Designing a minibinder against Clostridioides difficile ribonuclease H

A lysine stands out on this face of Clostridioides difficile ribonuclease H, placing a positive charge between a hydrophobic helical surface and strands that carry a tyrosine and an aspartate. The binder is a 64-residue miniprotein. Nothing here rests on measurement; every structure and effect is predicted.

Target sequence: MNLIFNKSIKVKELNEKQEVVFYVDSFFDHMTKNIGYGLLLVINNRVIIKDLGLACMHSVNFSKNILGEIMGVIKATNIAFVNSYKEITIIHNSLGIEKWITNEWSIKDQVVMEYKKIIKNRTQYMKINFKIINTNANAYRKKRYGDGHLKLIYEFRSLAKFASKTIRI

Starting binder: MKYIKKLAKILKKRKPTKLDYYLFAEEVLKRKGYTARDYKLPQAKKEKNGIRIYFRGKSIFVED

Folding the sequences together gives this model.
Amino acid sequence: MNLIFNKSIKVKELNEKQEVVFYVDSFFDHMTKNIGYGLLLVINNRVIIKDLGLACMHSVNFSKNILGEIMGVIKATNIAFVNSYKEITIIHNSLGIEKWITNEWSIKDQVVMEYKKIIKNRTQYMKINFKIINTNANAYRKKRYGDGHLKLIYEFRSLAKFASKTIRI
Amino acid sequence: MKYIKKLAKILKKRKPTKLDYYLFAEEVLKRKGYTARDYKLPQAKKEKNGIRIYFRGKSIFVED
Repeated sequence: MNLIFNKSIKVKELNEKQEVVFYVDSFFDHMTKNIGYGLLLVINNRVIIKDLGLACMHSVNFSKNILGEIMGVIKATNIAFVNSYKEITIIHNSLGIEKWITNEWSIKDQVVMEYKKIIKNRTQYMKINFKIINTNANAYRKKRYGDGHLKLIYEFRSLAKFASKTIRI
Repeated sequence: MKYIKKLAKILKKRKPTKLDYYLFAEEVLKRKGYTARDYKLPQAKKEKNGIRIYFRGKSIFVED
């Protein structure tokens, strides 16, 4: 069963452990040709930070979700480092976000090489747990992550979309 | 300590990449009220006593 919450944001409880959870997403706007990214920081079931921006490099066609997510992940680790968070979870949509870091996927793109360099450096200061949520997979995704994560994904997708529409090229 | 100064310090812990400089410049310019239309593909460069941000023929200096 899919619960739709239009007026509130709920996450699966982070519990008394004070889990630091970032949600990152991206959106490519075909009109502006911009890739927007969105970022949420959630601690103790409360949204602490909402942020958005544009990916610095305009894309190759296949990477509209990847470039924005890369920028969002890097920004999440910047926020975590400045605030001295020692362990974070990053919820993302693209397999490459983690697989490039673990060397499961080869790297052929300069932006991805820079991404890996940055994240590998950050893991010297914090533990990063990557968790993938595929918003395009319906029934299987719902069973794995529960309604709280799904609702947050739907709510914060507007941040990346809004960012992508803010600028005319 | 403001977020921008703390962010600049973490960039100094390793050699910054183009992605690092872009995100730093974006954050500074957004806090100064610029939109992406105004700064389109900003660049940043390390200088003796801070970081200089270049955008649209202009620059802003962020002191250490």

The binder's first helix lies against target Asn78, Ile79, Phe81 and Val82. Its second covers target Met71, Ile74 and Ile118, then reaches the lysine, Lys75, and nearby Tyr37 and Asp51. Each mutant makes replacements in the current lead, initially this starting binder, and is compared with it.

Arg14Val with Ala36Gly leaves predicted binding about as it is. Binder loop residue 14 trades target Ile118 and Asn121 for Phe81 and sheds a like charge near Arg122, while glycine loses most of alanine's contact with target Leu54. Gains and losses may cancel, and neither replacement is kept.

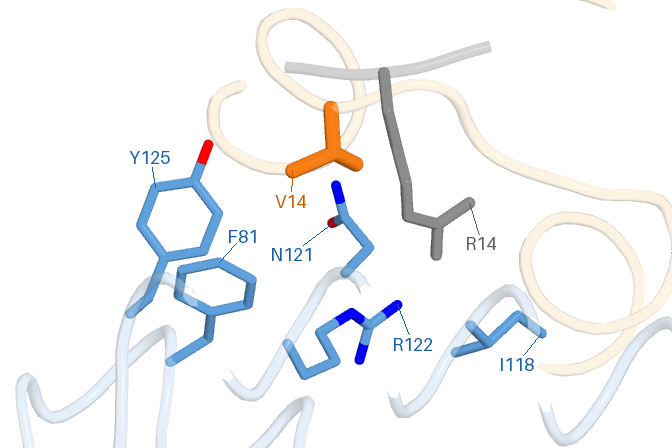
Arg14Val is shown near target Phe81, Ile118 and Arg122, with the old side chain gray, the new one orange and target residues blue. Here and below, any dashes link polar atoms that lie close in one sampled model; the text goes by what most predictions agree on, which may be fewer bonds.

With Glu26Val and Lys40Ile, modelled binding drops sharply, and the pair is discarded. No reliable pose emerges. Valine cannot make the hydrogen bonds that Glu26, on the binder's second helix, forms with target Tyr37 and the Leu54 backbone. That seems the likelier cause, since binder Lys40 has no steady contact to lose.

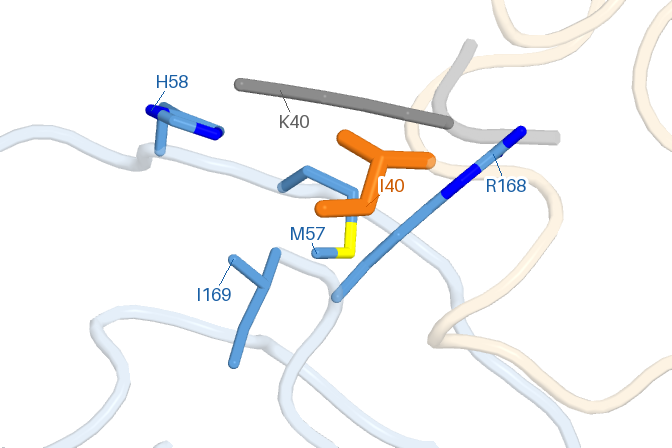
Lys40Ile is shown near target Met57, His58, Arg168 and Ile169.

Asp20Phe with Tyr22Met seems to hurt predicted binding badly and is not kept. In the current lead's second helix, Asp20 rests on target Ile118, while Tyr22 lies against target Leu54, Ala55, Cys56 and Met71 and hydrogen-bonds to the Leu54 backbone. The mutant cannot be placed with confidence, so either replacement could be responsible.

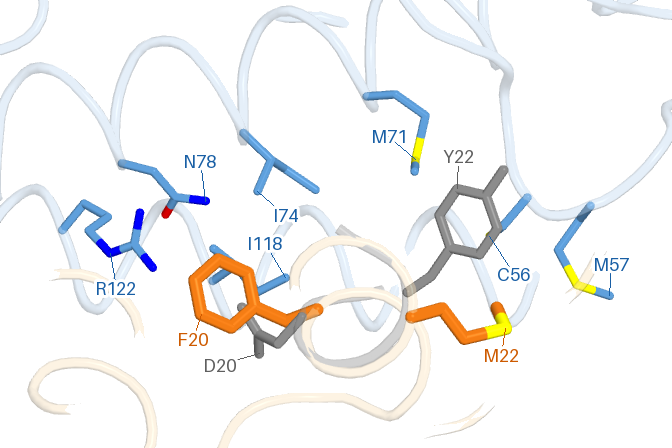
Asp20Phe and Tyr22Met are overlaid on the current lead's pose, near target Cys56, Met71 and Ile118.

Taken together, Lys18Glu and Glu26Ala appear to disfavor modelled binding strongly and are dropped. Binder Ala26 loses the hydrogen bonds to target Tyr37 and Leu54. Binder residue 18, at the start of the second helix, loses its backbone hydrogen bond to target Glu114, whose charge may repel the new glutamate.

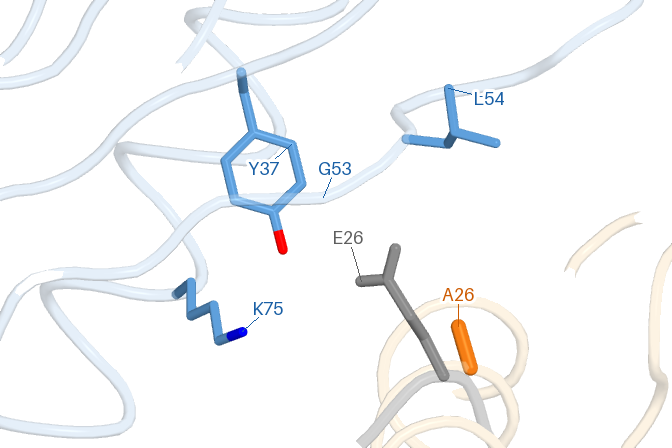
Glu26Ala is shown with target Tyr37, Gly53, Leu54 and Lys75.

With Glu27Lys and Ala36Leu installed, the binder is predicted to be far inferior, so the current lead stands. The pose is uncertain, but lysine would turn binder Glu27's salt bridge with target Lys75 into a meeting of like charges. Leucine might also crowd target Leu54.

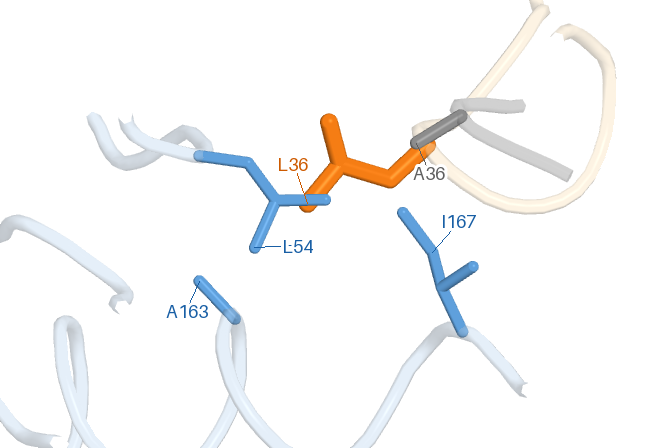
Ala36Leu is overlaid on the current lead's pose, near target Leu54 and Ile167.

Computed engagement of the target by the Tyr3Asp and Lys6Ser mutant wanes steeply, and it is set aside. The original first-helix residues both touch target Val82, and the tyrosine also covers target Ile79. Short polar side chains probably suit this hydrophobic patch poorly, though there is no dependable pose to confirm it.

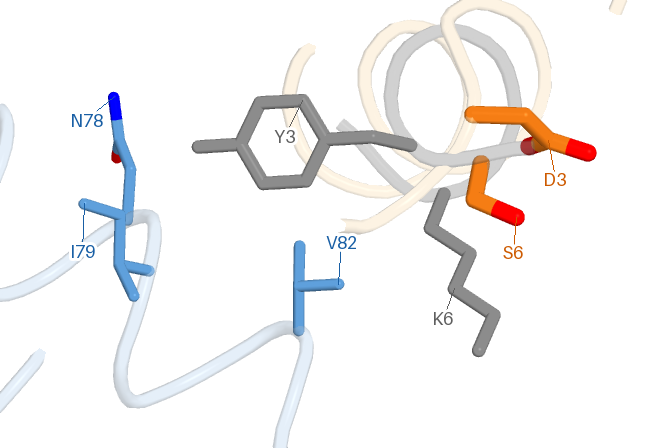
Tyr3Asp and Lys6Ser are overlaid on the current lead's pose, near target Ile79 and Val82.

Tyr3Ile with Ala36Leu greatly weakens predicted binding and is also dropped. The binder's placement is unresolved. Isoleucine may not reproduce the tyrosine's fit over target Ile79 and Val82, but Ala36Leu, now present in two poor mutants, is equally suspect.

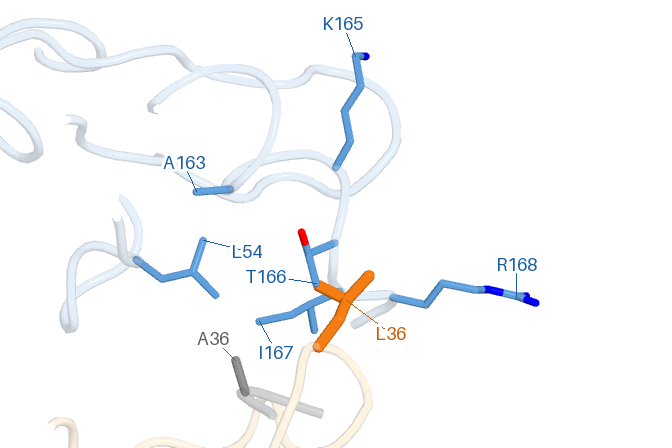
Ala36Leu is overlaid on the current lead's pose, near target Leu54, Thr166, Ile167 and Arg168.

With Lys18Glu and Ala36Pro, modelled binding falls far, and the current lead stays. Glutamate again brings negative charge near target Glu114, and proline constrains the binder loop beside target Leu54. Without a trustworthy pose, contacts cannot tell which matters.

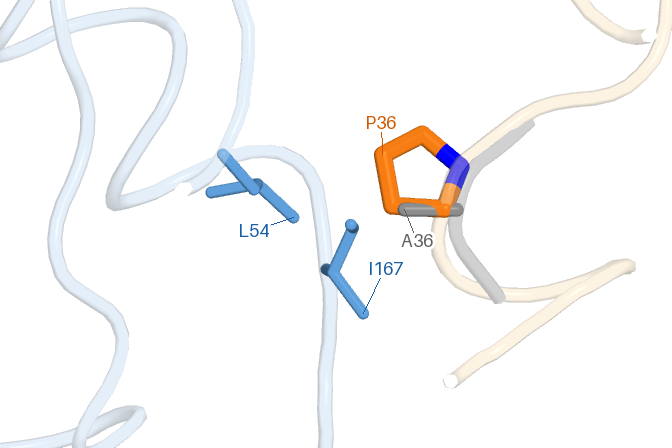
Ala36Pro is overlaid on the current lead's pose, near target Leu54 and Ile167.

Tyr3Trp with Glu26Phe seems to hurt computed binding severely and is not retained. No convincing complex forms. Both side chains grow, and phenylalanine cannot supply the hydrogen bonds to target Tyr37 and Leu54, a plausible cost shared with valine and alanine at this position.

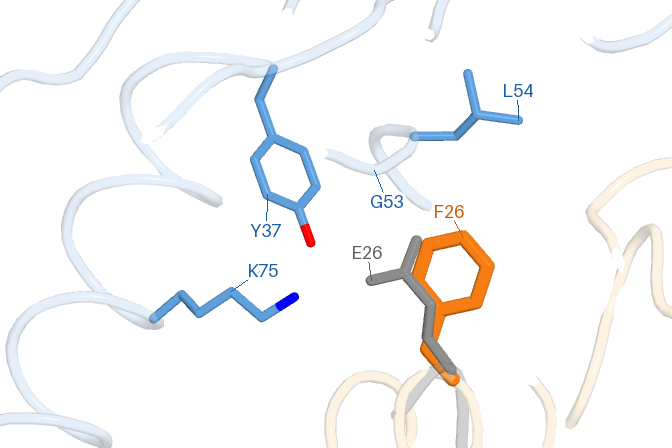
Glu26Phe is overlaid on the current lead's pose, near target Tyr37, Leu54 and Lys75.

As a pair, Asp20Phe and Glu27Arg appear to disfavor predicted binding heavily and are discarded. The pose is again unreliable. Arginine would face the like charge of target Lys75, while phenylalanine may be too bulky beside target Ile118.

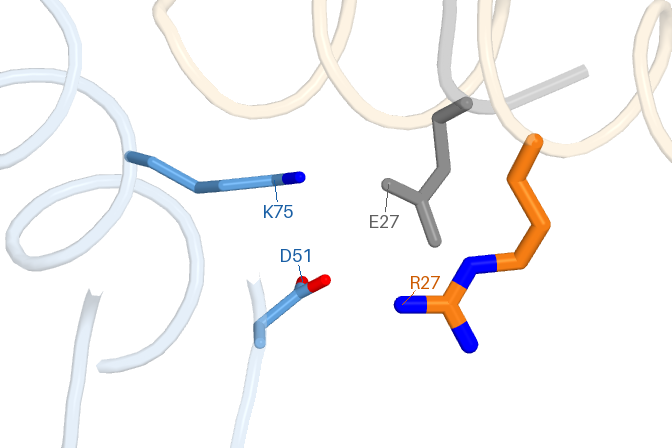
Glu27Arg is overlaid on the current lead's pose, near target Asp51 and Lys75.

With Ile10Leu and Glu26Asp installed, the binder is predicted to be superior and becomes the current lead. Leu10, on its first helix, keeps target Phe81 and adds Asn78 and Arg122. Binder Asp26 exchanges glutamate's hydrogen bonds for a salt bridge with target Lys75, while binder Lys30 takes up a hydrogen bond to target Tyr37. Broader packing and the new charge pair may both contribute.

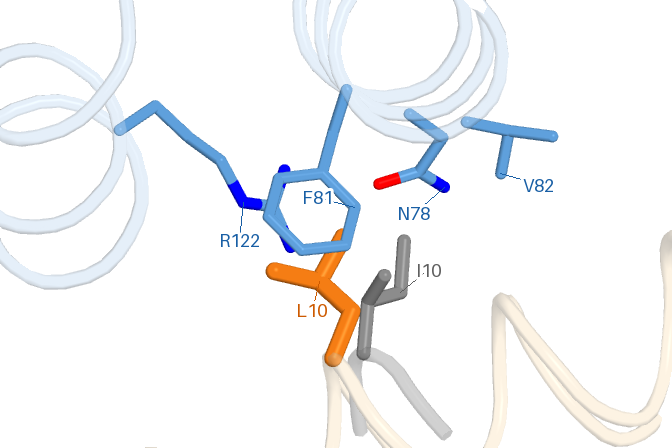
Ile10Leu is shown with target Asn78, Phe81, Val82 and Arg122.

Modelled engagement by the Leu19Tyr and Leu41Arg mutant wanes, so it is not kept. Binder Leu19 nestles among target Met57, Ile74, Tyr115 and Ile118. Tyrosine keeps much of that packing, but binder residues 17 and 19 lose their hydrogen bonds to target Glu114, perhaps displaced by the ring. In the binder loop, Arg41 only grazes target Cys56, where leucine rests.

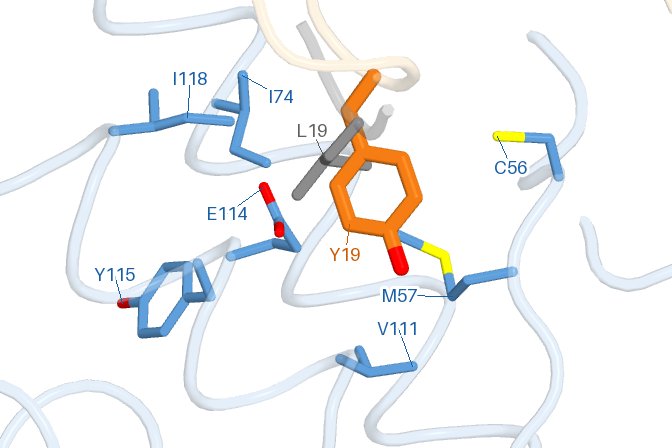
Leu19Tyr is shown with target Met57, Ile74, Glu114, Tyr115 and Ile118.

Thr17Ala with Asp20Gly weakens predicted binding and is set aside. Alanine lacks the hydroxyl that bonds to target Glu114, and glycine scarcely reaches target Ile118. Glycine may also loosen the binder's second helix.

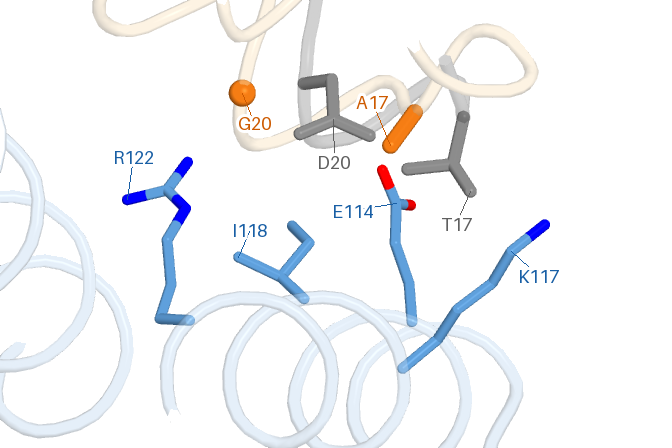
Thr17Ala and Asp20Gly are shown with target Glu114, Ile118 and Arg122.

With Tyr22Trp and Glu27Asp, computed binding drops, and the current lead holds. Tryptophan still touches target Cys56 and Met71 but loses tyrosine's hydrogen bonds to the Leu54 and Cys56 backbone. Aspartate keeps glutamate's charged neighbors, so the contacts point tentatively to the larger ring.

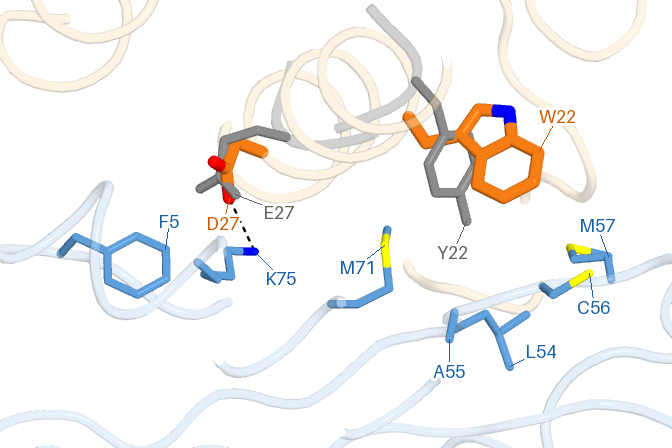
Tyr22Trp and Glu27Asp are shown with target Leu54, Cys56, Met71 and Lys75.

Glu27Ser with Ala36Pro seems to help predicted binding, and this mutant becomes the current lead. Serine gives up the salt bridge with target Lys75 but removes a negative charge near target Asp51. Proline contacts target Ile167 instead of Leu54. Binder Asp26 gains a hydrogen bond to target Tyr37, and binder Lys40 gains one to the target's Arg168 backbone. Proline's earlier poor showing may therefore reflect its partner, Lys18Glu, or the different background.

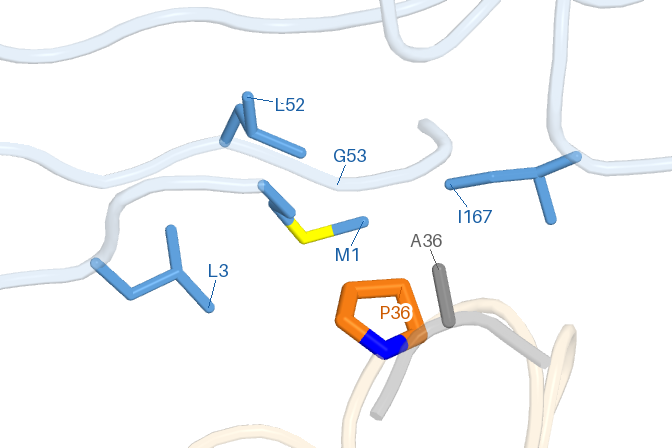
Ala36Pro is shown near target Leu3, Leu52 and Ile167, with the earlier binder overlaid on the mutant's pose.

Taken together, Lys18Ser and Tyr22Leu appear roughly neutral for modelled binding and are not carried forward. Leucine keeps target Met71 but loses the Leu54 hydrogen bond and neighboring packing. Serine gains a hydrogen bond to target Glu114, which may compensate.

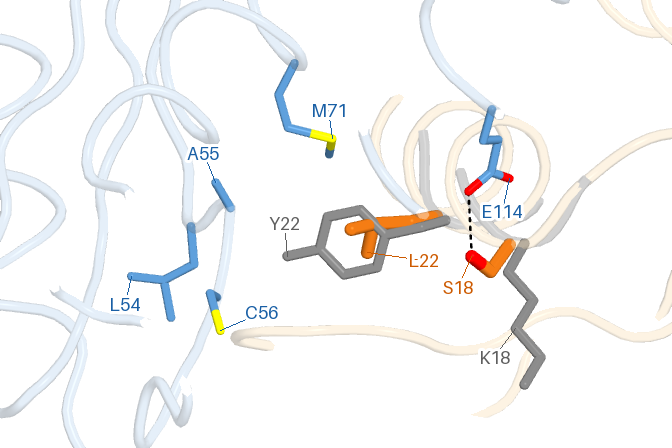
Lys18Ser and Tyr22Leu are shown with target Leu54, Met71 and Glu114.

The best design overall carries Ile10Leu, Glu26Asp, Glu27Ser and Ala36Pro. It is predicted to bind far better than the start, with a confidently modelled interface.

Final binder: MKYIKKLAKLLKKRKPTKLDYYLFADSVLKRKGYTPRDYKLPQAKKEKNGIRIYFRGKSIFVED

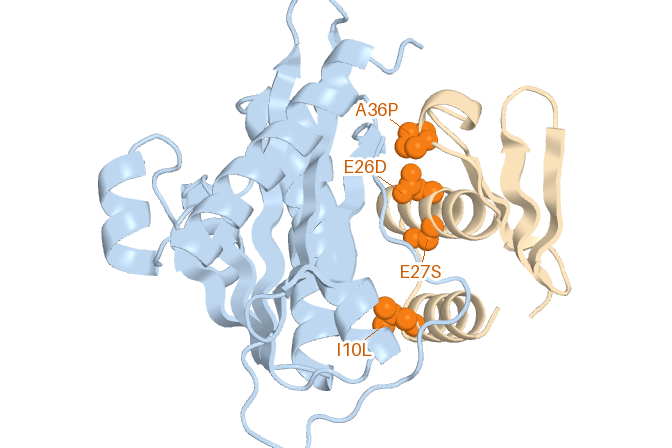
The final complex is shown with the target pale blue, the binder pale orange and side chains that differ from the start as orange spheres.

Because replacements come in pairs, preferences at single positions are inferences. The predictions favor a hydrophobic binder face: Tyr3 over target Ile79 and Val82, Leu10 against target Phe81, and Leu19 and Leu23 on target Met71 and Ile74. Binder Tyr22 adds packing and a hydrogen bond to the target backbone, though leucine is tolerated there alongside Ser18. Around target Lys75, Tyr37 and Asp51, the predictions favor an acid at binder position 26 and a small neutral residue at 27, with Lys30 retained. In that setting, binder Pro36 suits the loop beside target Ile167.

The predictions argue against nonpolar residues at binder position 26, positive charge at 27, glutamate at 18, leucine at 36 and bulkier side chains at 19 or 22, and against giving up Tyr3, Thr17 or Asp20.